# Editing a minibinder against a 2'-5' RNA ligase family protein

The target is a 2'-5' RNA ligase family protein from Desulfuromonadia.

Target sequence: MSAPPPRFSVFLVPAADDGRWAEGVISELASRYDAPSFEPHVTVYGGPYAEDADLEPLRRVLTDVAAETGPITLHVAGLGVTEEYFRTLFVAFDEELCLRRLHEAVKGAVICDSGYELVPHLSLLYAEMPLAVKEMAARTVALDRREMRFDEVKIVAPDPVTGWSDAKRWQTLFRVRLGGKESKEV

Starting minibinder: PKYYRKSYEAFERFVKENGLEILESLAYKDEDGEDATAYEARDPKGKIIIFLVNENSDDEEVIVR

Modelled complex:
């Protein structure tokens, strides 16, 4: 029995140059394989059903964590592919203590634990295609960095109708920059 | 992109007849455990076409959504 899809996610967003690199790769692969484009991110936590959810506790926790935590560096472990649509082709990272702590803080702030398992990765492609084709796609990616920096955390919701399938319809509900006060422009 | 399942002979003929450029290939085991090769090709208009080639494959177009 697979877990139901999350009703919100907490994203860790790559900083400037690393973000542009990821966006470029995502865009090129999307064009090549007729796949959707999406904003680069590492999922920190995927939240449960919260139809009337008050996200204020989570916003507060993220604000507090952001005030205490500067940008996060994740070390690249390599590229990965799987048969799962949302794990088609991705950059895998070592699990860093700072990321684990962020995950635990978010988990502690939600009303009902979804059971989300932290496996640090940044997707580059979502596509329904055979595993061998995903492996061929991976060979086209020039992974020329050993680490990526992340400087922003977001709460993101899927579209009520299309769910997570239509990335252009994902909605940012909250965002905060690491190492600073809560952003005034959300 | 378009996906085709073909025998090696049919694949070679299709590539030649349509002026396709082979960009990548990868040997793998298919869902039945048989040896197969995936090919990524580009047509003269720049569109990507994927072939899943097995010696015993029927010559069919497969559309993946």
């Amino acid at each position: 029995m697979s877990a139901p899809p999350p009703r919100f996610s907490v994203f860790l967003v790559p900083a400037a140059d690393d973000g542009r690199w990821a966006e470029g790769v995502i865009s090129e692969l999307a064009s090549r394989y007729d796949a959707p484009s999406f904003e680069p991110h590492v999922t920190v936590y995927g939240g449960p059903y919260a139809e009337d959810a008050d996200l204020e506790p989570l916003r507060r926790v993220l604000t507090d964590v952001a005030a205490e935590t500067g940008p996060i560096t994740l070390h690249v472990a390599g590229l990965g592919v799987t048969e799962e649509y949302f794990r088609t082709l991705f950059v895998a990272f070592d699990e860093e203590l700072c990321l684990r702590r962020l995950h635990e803080a978010v988990k502690g702030a939600v009303i009902c634990d979804s059971g989300y398992e932290l496996v640090p990765h940044l997707s580059l492609l979502y596509a329904e295609m055979p595993l061998a084709v995903k492996e061929m796609a991976a060979r086209t990616v020039a992974l020329d960095r050993r680490e990526m920096r992340f400087d922003e955390v977001k709460i993101v919701a899927p579209d009520p109708v299309t769910g997570w399938s239509d990335a252009k319809r994902w909605q940012t509900l909250f965002r905060v920059r690491l190492g600073g006060k809560e952003s005034k422009e959300v | 992109p378009k996906y085709y399942r073909k025998s090696y002979e049919a694949f070679e003929r299709f590539v030649k007849e349509n002026g396709l450029e082979i960009l990548e290939s990868l040997a793998y085991k298919d869902e039945d455990g048989e040896d197969a090769t995936a090919y990524e090709a580009r047509d003269p208009k720049g569109k990507i076409i994927i072939f899943l080639v097995n010696e015993n494959s029927d010559d069919e177009e497969v559309i993946v959504r």

Every structure and every verdict on binding here comes from computation, not from experiment.

## 1. E24F/L26M/E40Y

In the starting binder, E24 rests against the target's M136, and L26 against A132, E135 and M136. The binder's E40 forms a salt bridge with target R32, hydrogen-bonds to Y33 and also touches M136.

This mutant is a poorer predicted binder than the start, and it cannot be placed reliably on the target. Tyrosine cannot make the salt bridge, which may matter, but any of the three edits could be responsible.

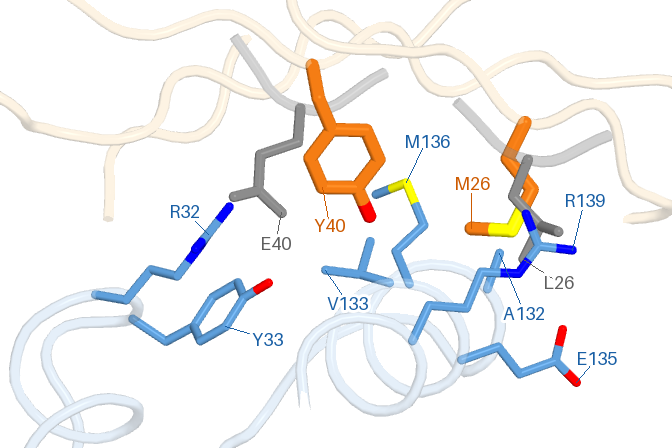
L26M and E40Y overlaid on the earlier pose near target R32, Y33 and M136, with old side chains gray, new ones orange and target residues blue. These views use one predicted model apiece and draw its polar contacts as dashes; a bond that most other predictions lack is treated as absent in the text.

## 2. L26Y

Here only the binder's L26 changes, a strand residue lying against A132, E135 and M136 on a target helix.

The result is a poorer predicted binder, with an uncertain pose. A broad, rigid ring probably fits this stretch of helix less well than a compact aliphatic side chain.

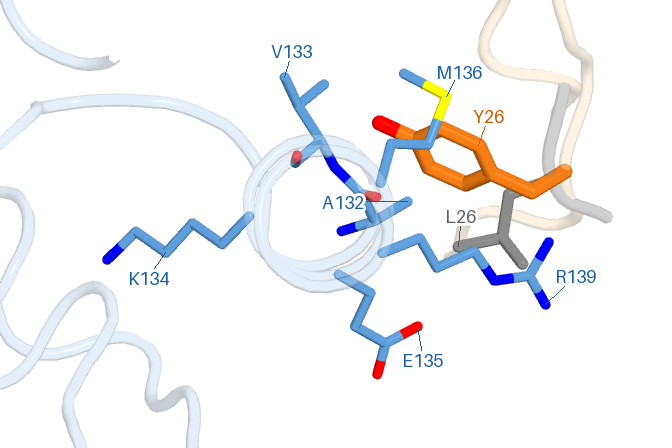
L26Y overlaid on the earlier pose, beside target A132, E135, M136 and R139.

## 3. E40K

This edit reverses the charge of the binder's E40, the partner of target R32 and Y33.

Again the mutant is a poorer predicted binder, and no dependable pose emerges. Lysine would put a positive charge beside the arginine and cannot accept a hydrogen bond from the tyrosine, so it likely undoes both polar interactions.

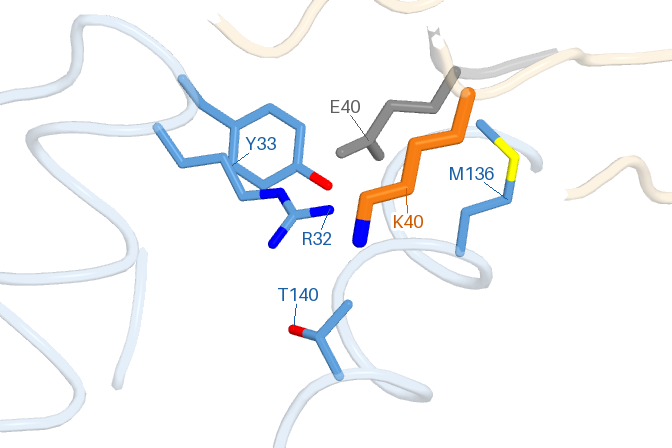
E40K overlaid on the earlier pose, near target R32, Y33 and M136.

## 4. Y28N/A38L

The binder's Y28 lies over target A132, while its small A38 sits against target M136.

Together these edits give a poorer predicted binder whose position is unresolved. Asparagine may cover A132 too sparsely, or leucine may crowd M136; the pair does not tell us which.

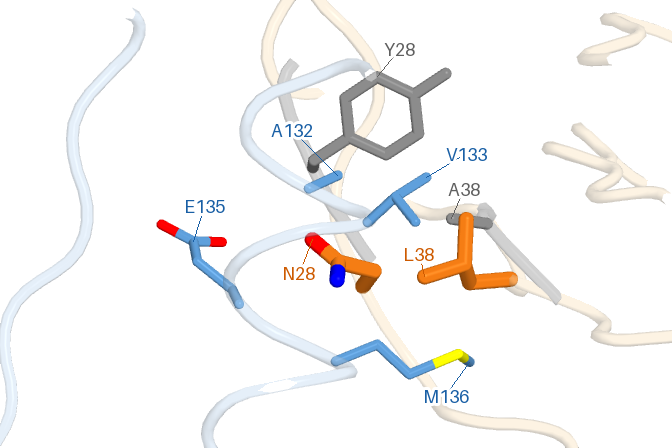
A38L and Y28N with target A132, V133, E135 and M136.

## 5. E24W/S25H/E40R

On the binder, E24 touches target M136, S25 only grazes R139, and E40 holds R32 and Y33.

This is a poorer predicted binder too, without a trustworthy pose. Arginine at 40 repeats the charge reversal of E40K and could be explanation enough, so we learn little about the other two edits.

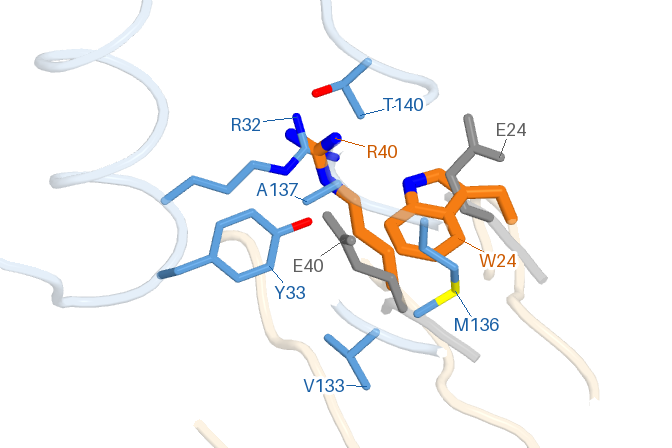
E24W and E40R overlaid on the earlier pose, near target R32, Y33 and M136.

## 6. E24Q

The binder's E24 leans on target M136 without hydrogen-bonding to it. Glutamine keeps nearly the same shape but drops the charge.

The mutant is a far better predicted binder and becomes the best design so far. Q24 keeps the contact with M136 and adds a hydrogen bond to its backbone, while binder V64 loses touch with target E128. The likely reason for the gain is that an amide can donate a hydrogen bond to a backbone carbonyl, which a charged carboxylate cannot.

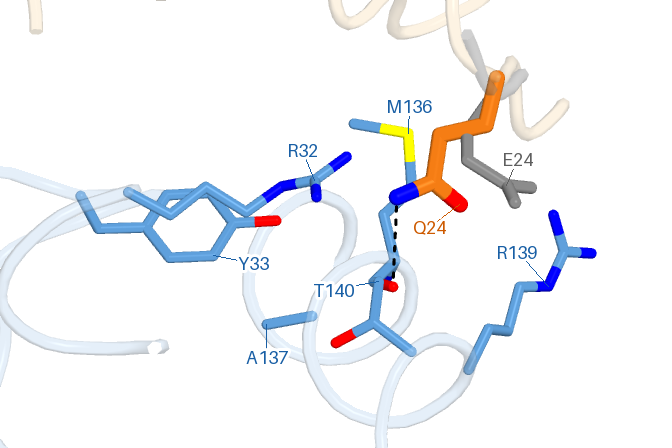
E24Q with target M136 and nearby Y33, A137, R139 and T140.

## 7. L26F/E40R

With Q24 now in place, binder L26 still meets target A132, E135 and M136, and E40 still pairs with R32 and Y33.

Changing both yields a far poorer predicted binder than the best design so far, with no reliable placement. Each edit resembles one that hurt alone, a ring at 26 and a positive charge at 40, so both are plausible causes.

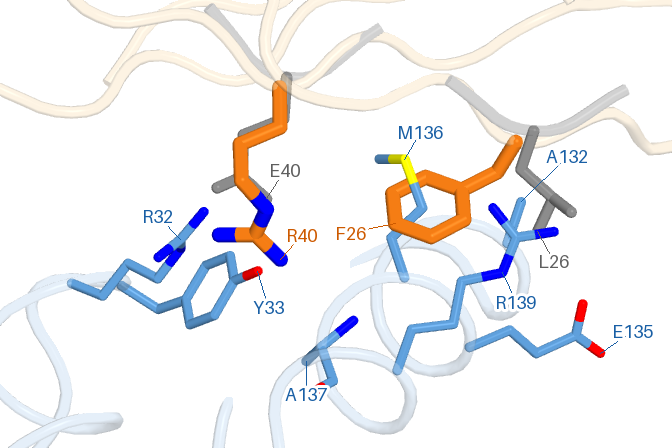
L26F and E40R overlaid on the earlier pose, with target R32, Y33, A132, E135 and M136.

## 8. Y3M/A10Q/D30N

In the best design so far, Y3 touches M129 in a target loop. The binder's A10 and D30 have no lasting contact with the target.

The mutant is a better predicted binder, and all three edits are carried forward. M3 settles against target P130, binder P1 picks up M129, and V64 regains E128. Flexible methionine may let the binder nestle closer to this loop, although the two edits outside the interface could also contribute.

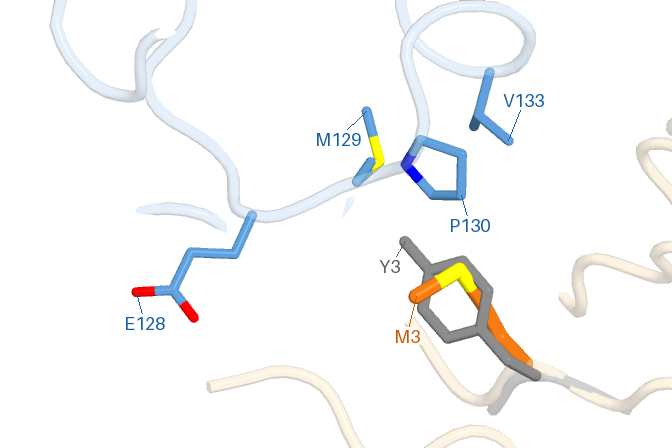
Y3M with target E128, M129, P130 and V133.

## 9. M3W/Q24M

The binder's M3 rests on target P130, and its Q24 hydrogen-bonds to the backbone of M136.

Replacing them makes a far poorer predicted binder. M24 still touches M136 but makes no hydrogen bond. W3 contacts target M129 and V133 instead of P130, and binder P1 and V64 lose M129 and E128. Losing the amide fits the lesson of E24Q, though the bulky tryptophan may also disturb the fit along the loop.

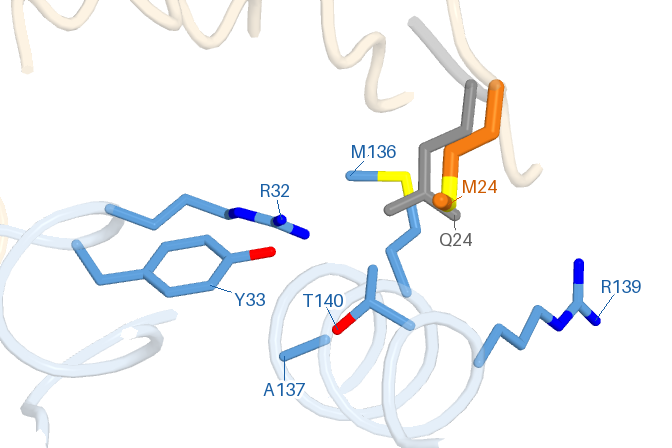
Q24M with target M136 and nearby Y33, A137, R139 and T140.

## 10. L26Y/Y39F/I50V

Binder L26 lies along target A132, E135 and M136, Y39 just brushes M136, and I50 meets V133.

What comes out is a far poorer predicted binder. Y26 keeps leucine's partners and reaches target R139, and F39 and V50 retain their predecessors' contacts, but binder L52 loses P130. Since L26Y also hurt alone, the ring is a reasonable suspect: touching more of the target need not mean fitting it better.

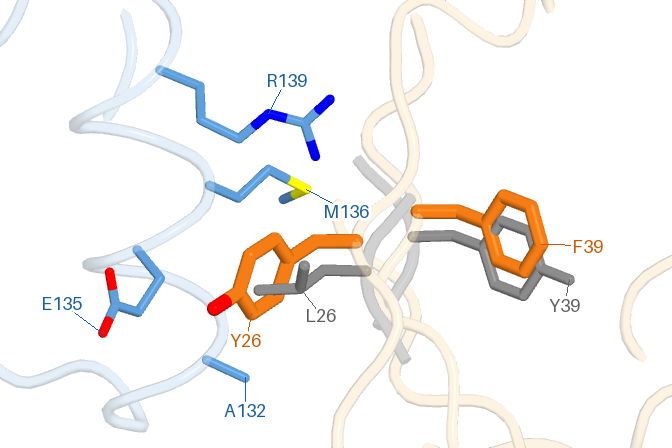
L26Y and Y39F with target A132, E135, M136 and R139.

## 11. I63P

I63 sits in a loop near the binder's C-terminus and makes no steady contact with the target.

As a predicted binder, the mutant is about level with the best design so far, and the edit is not kept. P63 does not engage the target either, which is probably why so little changes.

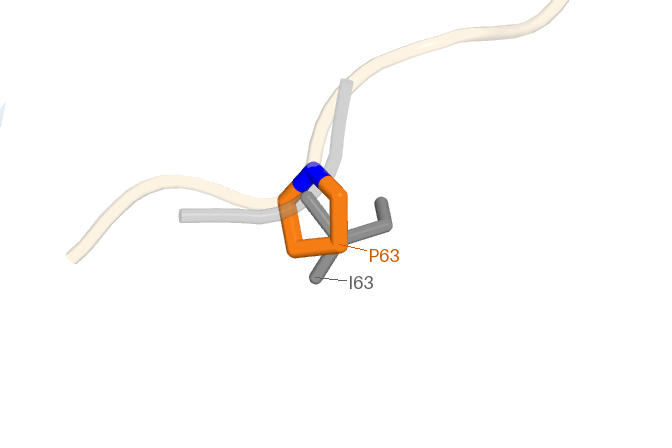
I63P, with no target residue close enough to be drawn.

## 12. Y39V/I48Q

The binder's Y39 has only a glancing contact with target M136, while I48 lies against target R32.

This pair produces a far poorer predicted binder. V39 and Q48 keep those same partners, but binder E40 loses its contact with M136, and P1 trades target M129 for D34. These shifts do not clearly explain so large a drop. Glutamine may suit the arginine's hydrocarbon stem less well, or Y39 may help support the binder's fold.

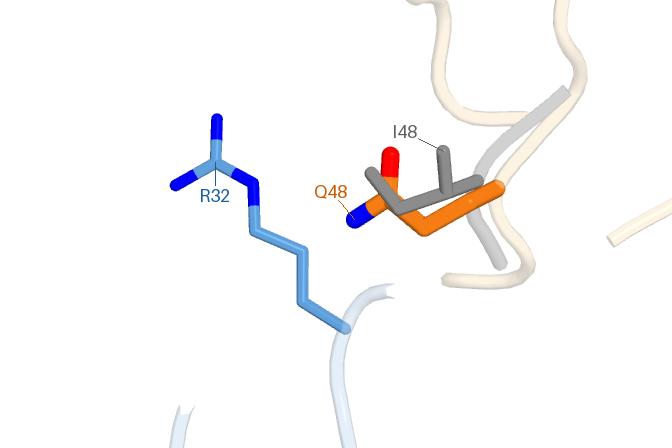
I48Q beside target R32.

## 13. Y8P/L26I

Y8 is in the binder's helix, without steady target contact. Its L26 touches target A132, E135 and M136.

The mutant is a better predicted binder and takes over, with both edits, as the best design so far. I26 keeps all of leucine's partners and adds target R139, while P8 stays out of the interface. Isoleucine favors strands and may fit the target helix more snugly. Y26 also reached R139, so that contact alone is unlikely to be the reason, and an indirect effect of the proline remains possible.

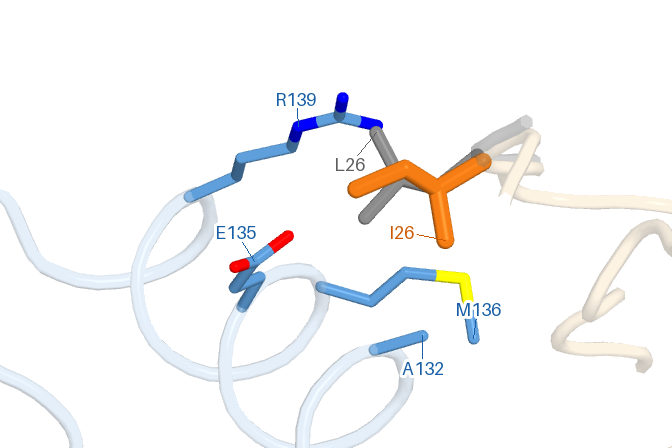
L26I with target A132, E135, M136 and R139.

## 14. L23F/Y28E

Binder L23 makes only slight contact with target R32, and Y28 covers A132.

Here we get a far poorer predicted binder, and its pose is in doubt. Glutamate swaps a ring for a negative charge beside a nonpolar alanine and near the target's E135, which could be costly. The phenylalanine may share the blame.

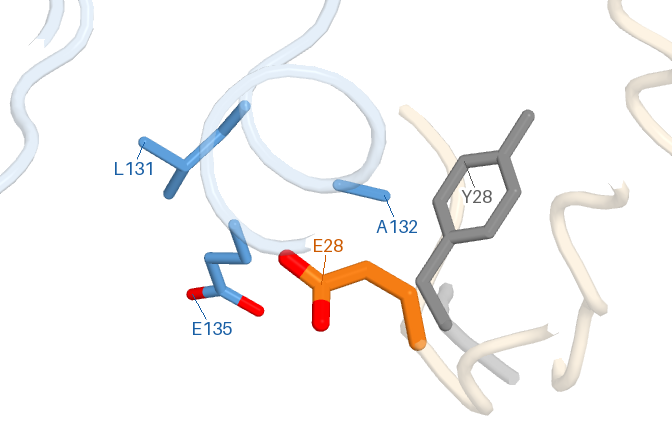
Y28E with target L131, A132 and E135.

## 15. S25N/Y28L/E40Q

In the best design so far, S25 makes a backbone hydrogen bond with target R139. Binder Y28 covers A132, and E40 pairs with R32 and Y33.

The combination is a far poorer predicted binder that cannot be positioned with confidence. The glutamate-to-glutamine swap that helped at 24 would here remove a salt bridge. That is a likely cost, though it cannot be separated from the edits at 25 and 28.

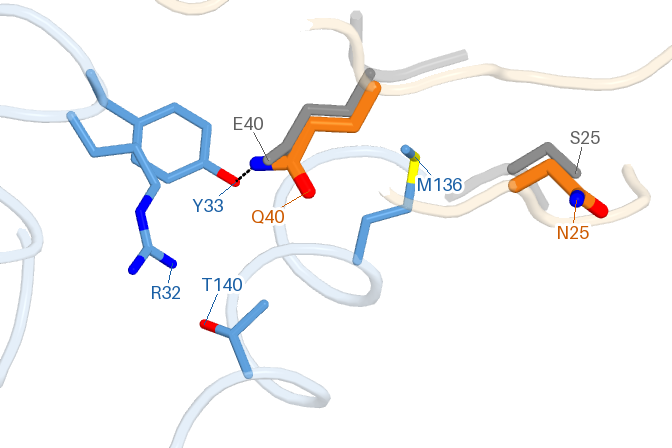
E40Q and S25N with target R32, Y33, M136 and T140.

## 16. Y39L/E40V/I48V

The binder's Y39 skims target M136, E40 engages R32, Y33 and M136, and I48 rests on R32.

This mutant is a far poorer predicted binder, and it sits differently on the target. L39 makes no steady contact, V40 only grazes target V133, and V48 moves to Y33 and D34. Binder Q24 now hydrogen-bonds to Y33 instead of the M136 backbone, and P1 loses Y33 and M129. Without E40's polar interactions, the binder may have lost an anchor that sets its position.

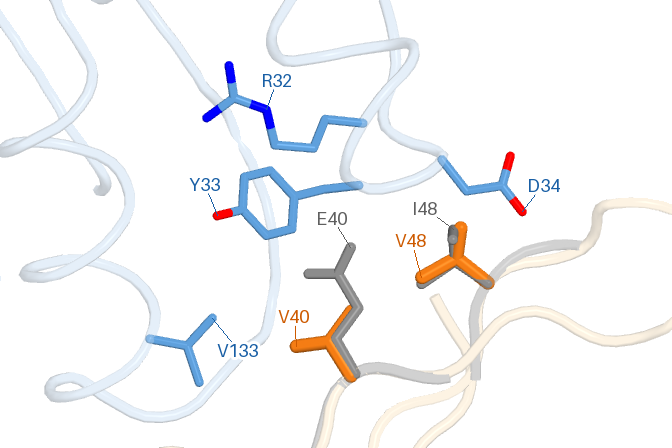
E40V and I48V near target R32, Y33, D34 and V133, with the old binder overlaid on the new pose.

## What this target wants

The best design overall is mutant 13, carrying Y3M/Y8P/A10Q/E24Q/L26I/D30N. It is a far better predicted binder than the start, with a confidently modelled interface.

Final sequence: PKMYRKSPEQFERFVKENGLEILQSIAYKNEDGEDATAYEARDPKGKIIIFLVNENSDDEEVIVR

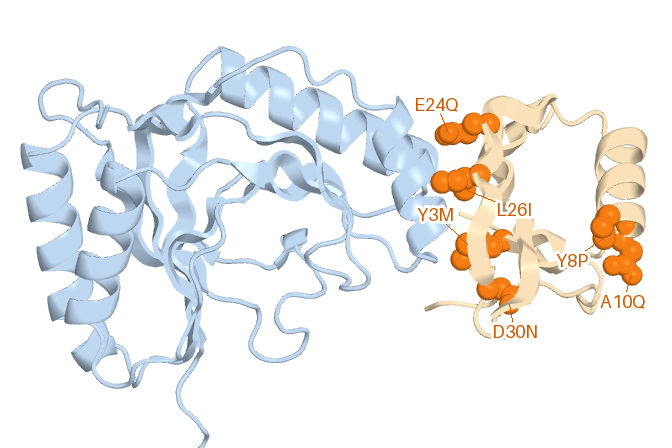
The final complex, with the target pale blue, the binder pale orange and side chains that differ from the start as orange spheres.

The predictions favor a binder whose strands surround target M136, secured by well-matched polar groups. Glutamine at binder position 24, hydrogen-bonded to the M136 backbone, is the only gain isolated by a single edit. Glutamate at 40 pairs with target R32 and Y33, and every mutant replacing it was a poorer predicted binder. The backbone of binder S25 adds a hydrogen bond to R139.

Around these, the predictions favor mostly nonpolar contacts: a compact aliphatic residue such as isoleucine at binder position 26, tyrosine at 28 over target A132, alanine at 38 against M136, and isoleucines at 48 and 50 against R32 and V133. The binder's P1, M3, L52 and V64 line the target's E128–P130 loop. Evidence for these choices is softer, because they were changed only in combination or not at all.

The clearest things to avoid are a positive charge at binder position 40, a ring at 26 and a return to glutamate at 24. More tentatively, the predictions also disfavor a purely hydrophobic side chain at 24, tryptophan at 3, and giving up the tyrosines at 28 and 39.